# Mutating a minibinder against ClpS

The target is the ATP-dependent Clp protease adapter protein ClpS from the Rhizobium/Agrobacterium group.

Target sequence: MSENDTTLKPKTKTKPKLERPKLYKVILINDDYTPRAFVIMVLKAVFRMSEETGYRMMMTAHKLGVCVIVVCAKDIAESKAKEATDLGREAGFPLMFTTEPEE

Starting binder sequence: MDEELWDELERVFSRFKDREVREQLLEIVRLARRAYEKNRKAASFKIAYRFLEYAVSLIRAFAKERDRKVAKKAIRVIKKLERRVRRRIRRAA

The two are predicted to dock like this:
Amino acid sequence: MSENDTTLKPKTKTKPKLERPKLYKVILINDDYTPRAFVIMVLKAVFRMSEETGYRMMMTAHKLGVCVIVVCAKDIAESKAKEATDLGREAGFPLMFTTEPEE
Amino acid sequence: MDEELWDELERVFSRFKDREVREQLLEIVRLARRAYEKNRKAASFKIAYRFLEYAVSLIRAFAKERDRKVAKKAIRVIKKLERRVRRRIRRAA
Repeated sequence: MSENDTTLKPKTKTKPKLERPKLYKVILINDDYTPRAFVIMVLKAVFRMSEETGYRMMMTAHKLGVCVIVVCAKDIAESKAKEATDLGREAGFPLMFTTEPEE
Repeated sequence: MDEELWDELERVFSRFKDREVREQLLEIVRLARRAYEKNRKAASFKIAYRFLEYAVSLIRAFAKERDRKVAKKAIRVIKKLERRVRRRIRRAA
């Protein structure tokens, strides 16, 4: 009983409870109309990928239908997904990046 | 003027001996040109600029010795186009 009463005071209970910020996936959705070179361009420009990584991510989406591009804070994930999707829209392609919570 | 540089770039890209590099570069220049010509707005010019930078990076990373001369020429033409596109971005902004 006494140890329960002191749980908030001591000592080892001073170890802060680490609450992780909620993270969001940015997800590339495969489509059959956006040229592969455009997808790789967007991955390089918006997500700072190398050519090799961009190709691998694009091929993953092609093979599996989707690819998780990055996991990051909500505001950043939504901003990057919108930026990447808007590049497709401006160029006339149905390119789509979405977000969803990691958990 | 701008058309001549775009035509020159397509001709130079067509001269790459490495088929895979050549085909990717031709796809890239056609996409860049399409964006450049589409609606003449800053956003479309920026897309064209990003494709031109992609072309430079692809040439530097993957062009082989047999294409060294054409690769140097291609980069020179790309840089001329980049200057034109950057000017358009500033005017459209």

Every structure and outcome here is a computed view of the interface, not a laboratory measurement.

## 1. R34Y

The first mutant swaps arginine for tyrosine in the binder's helix 2. Its parent, meaning the best design so far, is the starting sequence, which cannot be placed on ClpS reliably enough to assign contacts to R34. Predicted affinity decreases relative to the parent. The mutant's placement is also uncertain, so contacts offer no explanation.

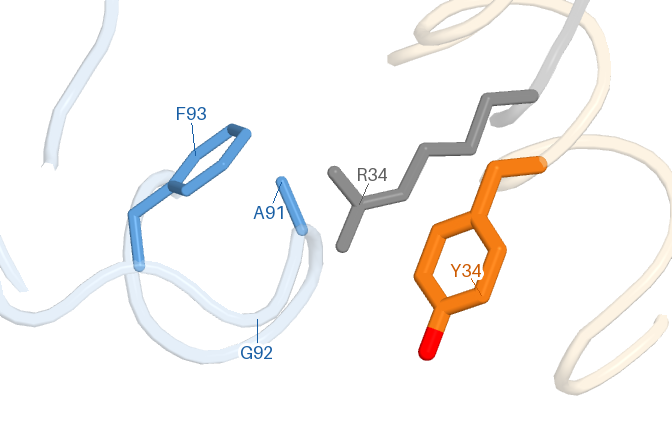
R34Y near target A91, G92 and F93, with the old side chain in gray, the new one in orange and target residues in blue. Throughout, dashed lines are the polar contacts of just the one model drawn; the text goes by what most predictions agree on, which may be fewer bonds.

## 2. Y54R

Y54R replaces an aromatic ring in binder helix 3, whose partners are unknown, with a flexible, positive side chain. According to the prediction, this mutant binds worse than the parent. It too lacks a dependable binding position, and the starting design stays.

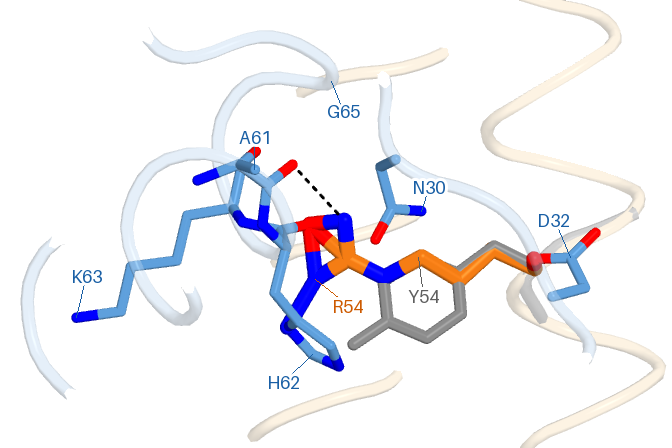
Y54R, with the parent overlaid on the mutant's pose, near target N30, D32, H62 and K63.

## 3. I47L

I47L moves a branch point in a hydrophobic side chain of binder helix 3, again with no contacts to go on. The modelled complex is likely looser than the parent's. With neither design placed reliably, the cause remains open, and isoleucine is kept.

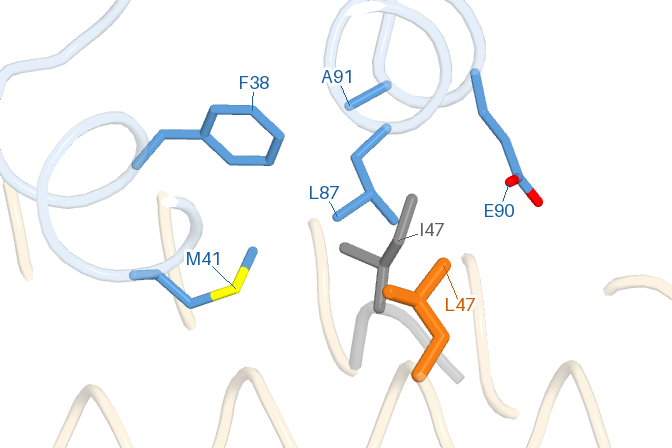
I47L with target F38, M41, L87, E90 and A91.

## 4. R34E and S57D

This mutant puts acidic residues in binder helices 2 and 3, replacing an arginine and a serine with no assignable contacts. Its predicted grip on the target tightens greatly, and it becomes the parent.

The binder now has a well-defined position. Its D57 forms a salt bridge with K44 on a target helix, while its E34 makes no consistent contact. The charge pair is a plausible anchor, but the mutations arrive together, so neither can take the credit alone.

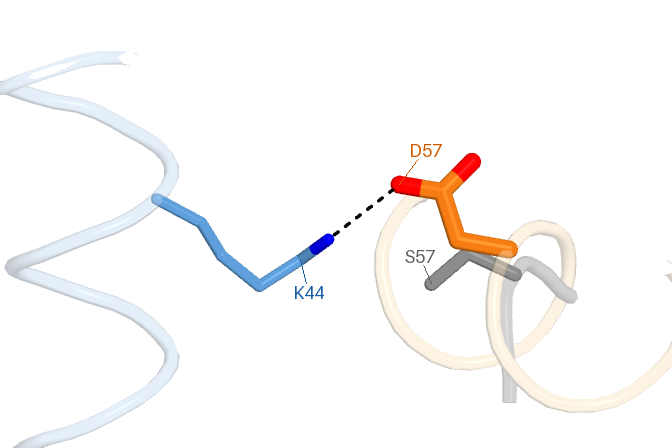
S57D beside target K44.

## 5. R50K and Y54E

Both mutations lie in binder helix 3. R50 rests against target M41 and A45 and forms a salt bridge with target E83. Binder Y54 covers target A37, I40, M41, K44 and E51, hydrogen-bonding to the last. With the pair installed, modelled binding drops sharply.

The binder loses its defined position, and both mutations are discarded. Glutamate probably covers the hydrophobic patch poorly and may repel target E51, though the shorter lysine could also contribute.

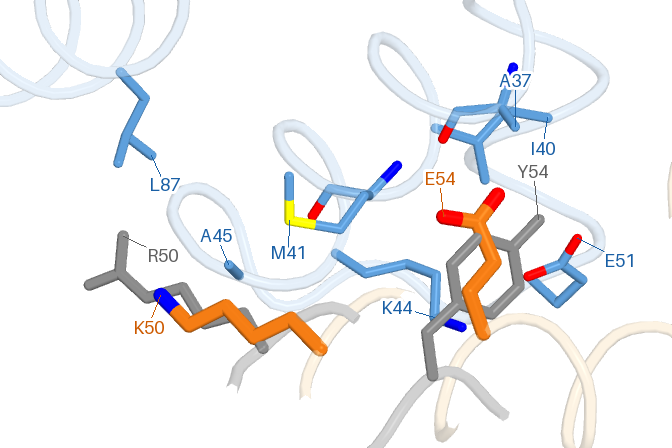
Y54E and R50K with target A37, I40, M41, K44, A45, E51 and L87.

## 6. N39H

N39H alters a binder loop residue that hydrogen-bonds to both the backbone and side chain of target E90. The result is predicted to be a far looser binder than the parent. No reliable arrangement remains, perhaps because a histidine ring cannot reproduce the bonding geometry of the smaller amide.

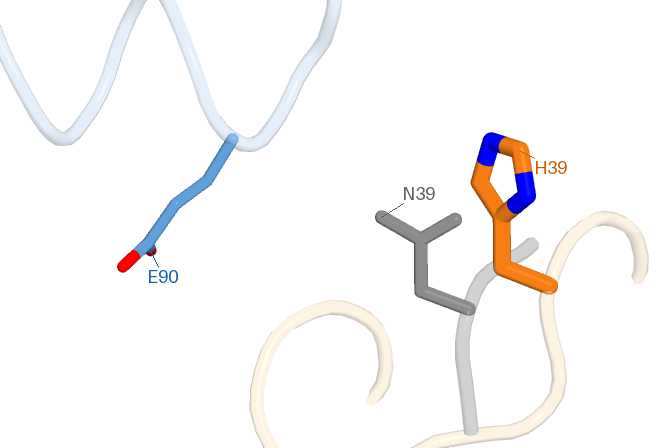
N39H beside target E90.

## 7. A43Y and L58Y

Two tyrosines enter binder helix 3, where A43 sits against target E90 and L58 just grazes target E51. Computed affinity falls far below the parent's, and the binder's placement becomes uncertain. A large ring in place of alanine may crowd target E90, but the two mutations are not tested separately.

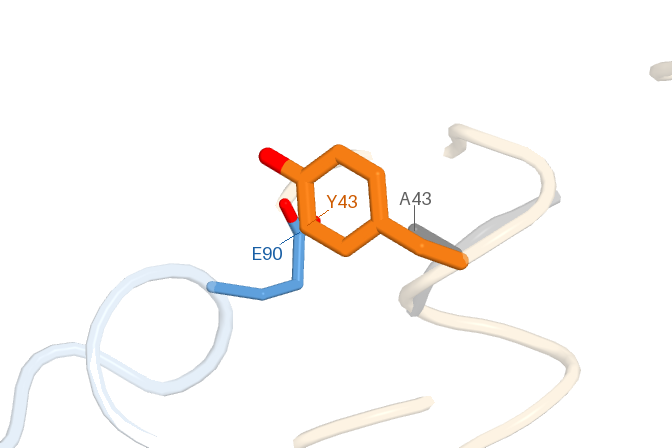
A43Y near target E90, with the mutant overlaid on the parent's pose.

## 8. Y54P

Proline replaces the binder tyrosine that spans target A37, I40, M41, K44 and E51. The prediction has this mutant binding far worse than the parent, with no trustworthy placement. Two costs are likely: the ring's broad contact disappears, and proline, lacking a backbone NH, disrupts helix 3.

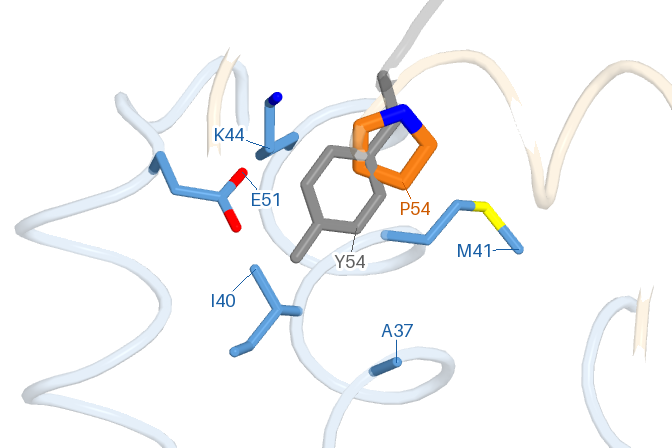
Y54P with target A37, I40, M41, K44 and E51.

## 9. L31F

L31F enlarges a residue in binder helix 2 that leans on P35 in a target loop. The modelled complex is likely much looser than the parent's, and its geometry is no longer clear. Both side chains are hydrophobic, so the trouble may be fitting a rigid ring into a space suited to leucine.

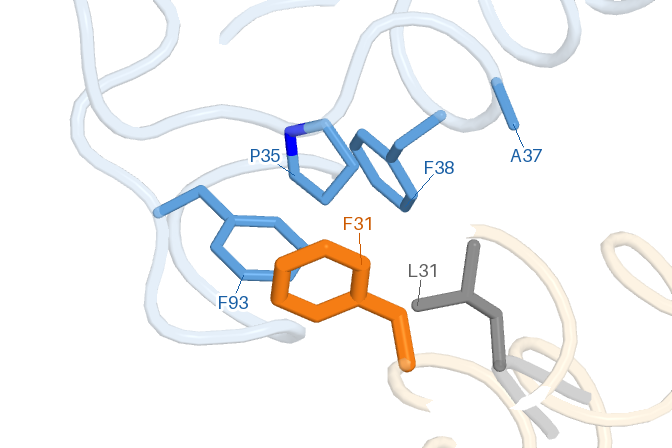
L31F with target P35, A37, F38 and F93.

## 10. Y54R

Y54R returns, now in a parent whose tyrosine lies across target A37, I40, M41 and K44 and hydrogen-bonds to target E51. The predicted grip loosens severely, and the binder cannot be placed with confidence. Arginine could in principle pair with target E51, but it probably replaces the ring's packing poorly and brings positive charge near target K44.

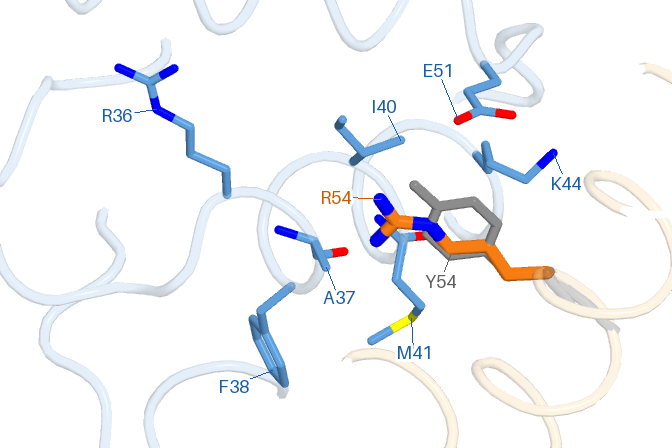
Y54R overlaid on the parent's pose, near target A37, I40, M41, K44 and E51.

## 11. M1G

M1G removes the side chain of the binder's first residue, which has no regular contact with ClpS. Modelled binding rises, and this mutant becomes the parent. Glycine makes no regular contact either, so the interface does not explain the gain.

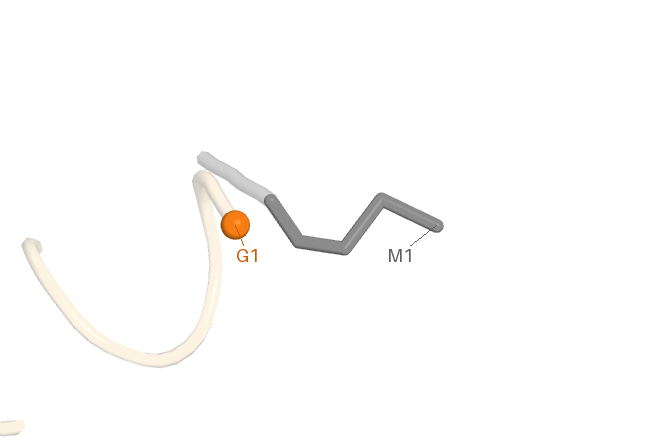
M1G, with no target residue close enough to draw.

## 12. E27N

E27N shortens and neutralizes a side chain in binder helix 2 that lies against target A37. This yields a much looser predicted binder than the parent, without a settled position. Glutamate's extra methylene may be needed to reach the alanine, and asparagine is also less favorable in a helix.

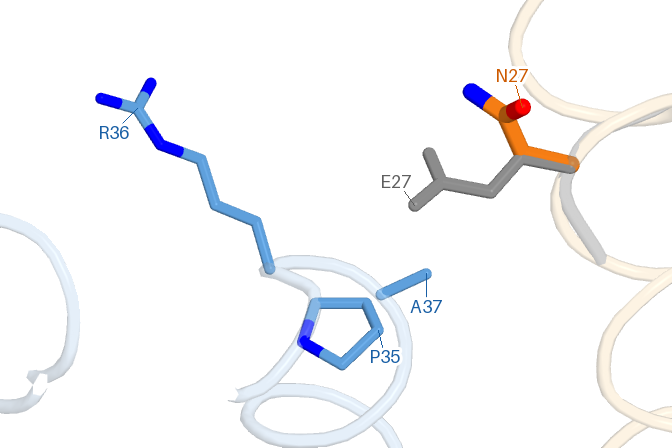
E27N overlaid on the parent's pose, near target P35, R36 and A37.

## 13. S44R

Near the start of binder helix 3, arginine replaces a serine that hydrogen-bonds to target E90. Predicted affinity decreases relative to the parent.

Binder R44 contacts target E90 and A91, forming both a salt bridge and a backbone hydrogen bond with E90. However, binder K38 loses its hydrogen bond to the target A91 backbone, and binder N39 loses its bonds to target E90. Arginine seems to displace a polar network worth more than its own contacts, so serine stays.

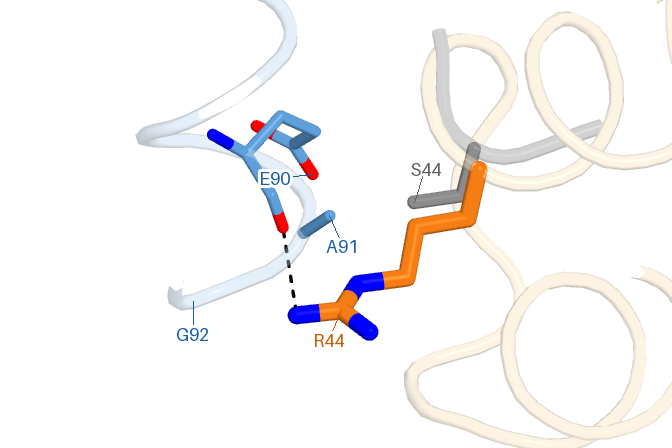
S44R with target E90, A91 and G92.

## 14. I28F

I28F adds an aromatic ring to binder helix 2, where isoleucine only brushes target A37. According to the prediction, the mutant binds far worse than the parent. Its position is uncertain, and so light a contact hardly explains the loss. The ring may instead disturb packing between the binder's own helices.

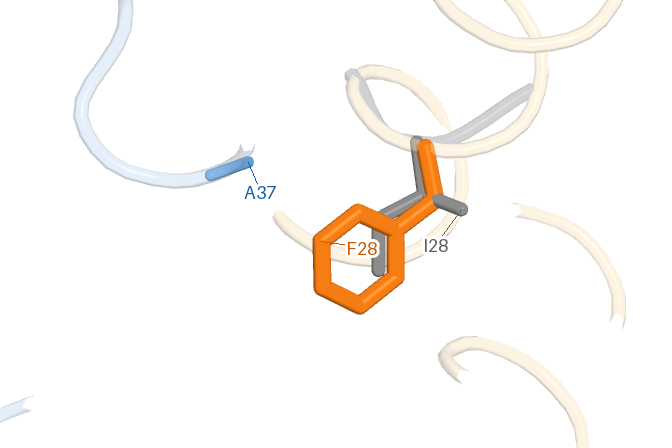
I28F overlaid on the parent's pose, beside target A37.

## 15. A43G and R50L

Two residues of binder helix 3 shrink. In this parent, A43 touches target E90, and binder R50 lies on target M41 and A45 without its earlier salt bridge. The modelled complex is likely tighter, and both mutations carry forward.

Binder L50 keeps the contacts with target M41 and A45 and adds L87, while binder G43 only skims target E90. Nearby, binder S44 gains a backbone hydrogen bond to target E90 and binder I47 reaches target A91, although binder N39 loses a hydrogen bond to target E90. Leucine plausibly suits the nonpolar patch, and glycine may let the helix settle closer, but their effects cannot be separated.

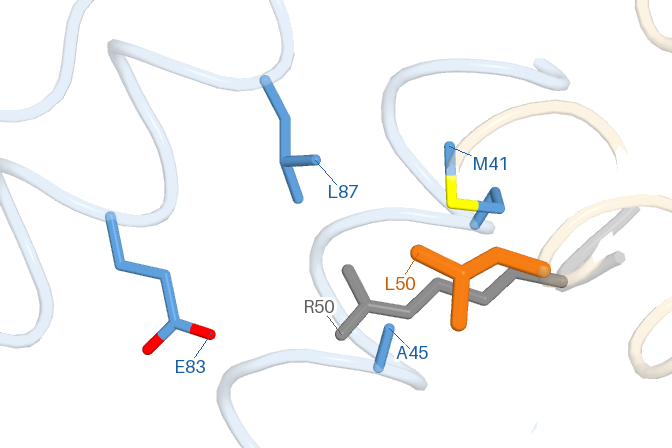
R50L with target M41, A45, E83 and L87.

## 16. Q24R and Y54W

Q24, in binder helix 2, lightly touches target E51, while binder Y54 here contacts target I40, M41, K44 and E51. With arginine and tryptophan in their places, the predicted grip loosens, and the parent stays.

Binder R24 forms a salt bridge with target E51. Binder W54 keeps the tyrosine's partners, adding target A37 and a hydrogen bond to target E51. Yet binder L31 loses contact with target P35, suggesting that one or both larger residues shift helix 2 away.

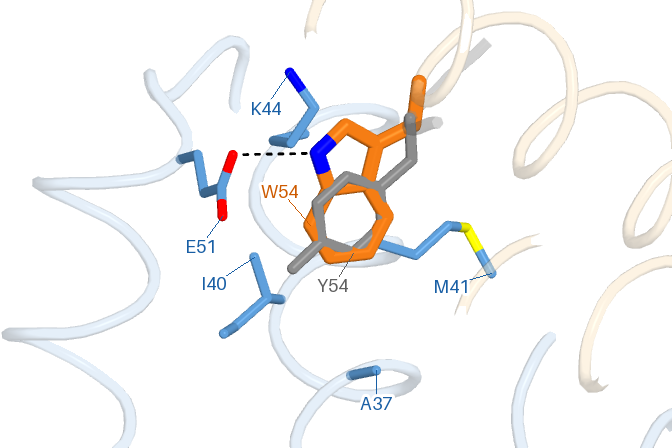
Y54W with target A37, I40, M41, K44 and E51.

## 17. L50Y

L50Y puts a ring where the binder's leucine meets target M41, A45 and L87. Binding rises in the model, and the mutant becomes the parent.

Binder Y50 touches the same residues, while binder N39 regains its hydrogen bond to target E90 and binder S44 nestles against that glutamate. The broader side chain probably fills the patch between the target's helices more completely.

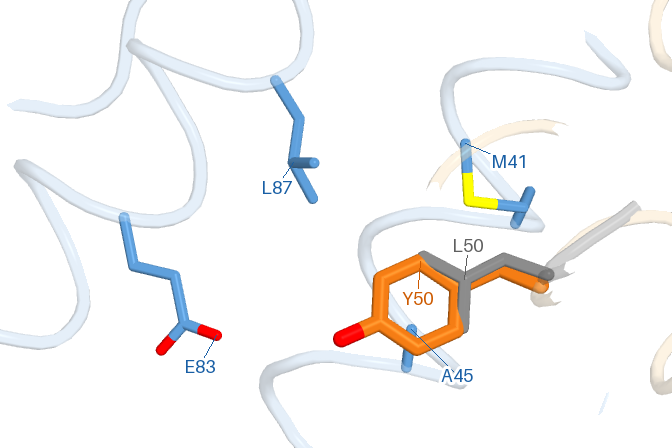
L50Y with target M41, A45, E83 and L87.

## 18. F51Y

F51Y adds a hydroxyl to a ring in binder helix 3 that sits among target A37, F38 and M41. The resulting binder is predicted to be far looser than the parent.

Binder Y51 retains target F38 and M41 but loses A37. Binder E27 and L31 also part from target A37 and P35, respectively. The hydroxyl probably finds neither room nor a polar partner, and pushes helix 2 off the target.

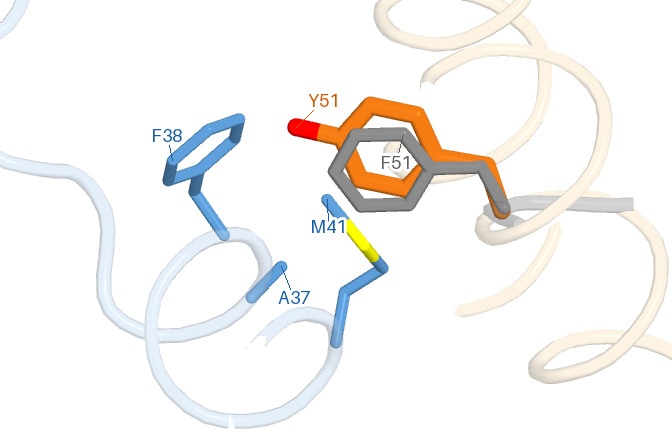
F51Y with target A37, F38 and M41.

## 19. F51M and L58P

In binder helix 3, methionine replaces the ring contacting target A37, F38 and M41, and proline replaces the leucine at the edge of target E51. Predicted affinity decreases greatly relative to the parent.

Binder M51 keeps the same partners, and binder Q24 even gains a hydrogen bond to target E51, so the contacts do not explain the drop. Methionine may fill the site less well, proline may distort the helix, or both.

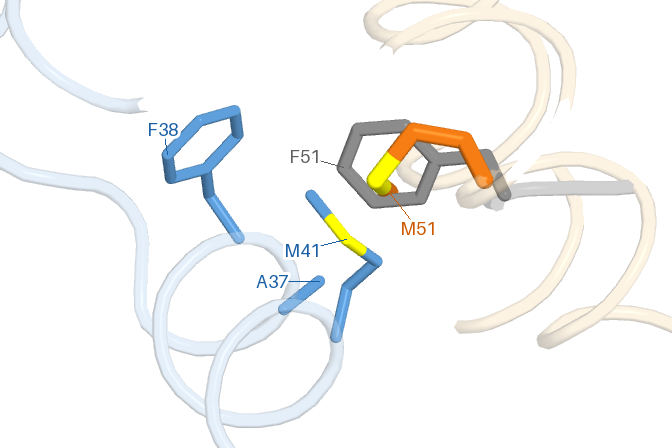
F51M with target A37, F38 and M41.

## What ClpS wants from a binder

The best design is mutant 17, which differs from the start by M1G, R34E, A43G, R50Y and S57D. It has a confidently modelled interface and is predicted to bind far better than the starting design.

Final binder sequence: GDEELWDELERVFSRFKDREVREQLLEIVRLAREAYEKNRKAGSFKIAYYFLEYAVDLIRAFAKERDRKVAKKAIRVIKKLERRVRRRIRRAA

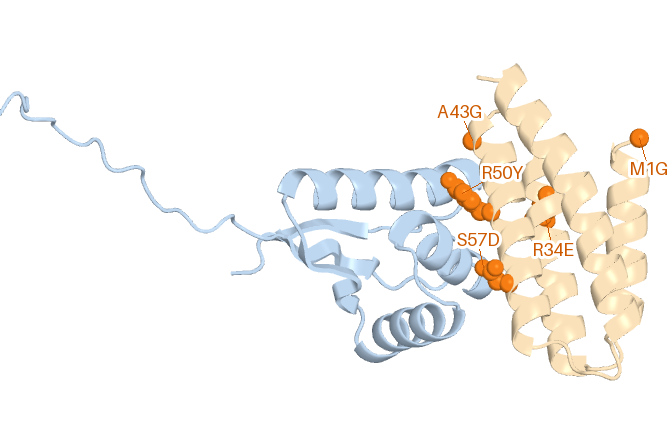
The final complex, with the target in pale blue, the binder in pale orange and side chains that differ from the start as orange spheres.

The predictions favor a hydrophobic, largely aromatic face on binder helix 3. Position 47 holds isoleucine against target F38, L87, E90 and A91. Binder position 50 prefers tyrosine to leucine over target M41, A45 and L87. Binder position 51 favors phenylalanine against target A37, F38 and M41, and position 54 favors a tyrosine that covers target I40 and M41 while hydrogen-bonding to target E51.

Polar contacts flank this face. At one end, the binder's acidic D57 pairs with target K44. At the other, the binder's small N39 and S44 hydrogen-bond to target E90, and its K38 to the target A91 backbone. Alongside, binder E27 and L31 hold helix 2 against target A37 and P35.

The predictions disfavor charge or proline at binder position 54, a hydroxyl on the ring at 51, asparagine at 27, and extra bulk at 28, 31, 39 or 44. They favor preserving the fit of the whole interface over adding a salt bridge that costs neighboring contacts.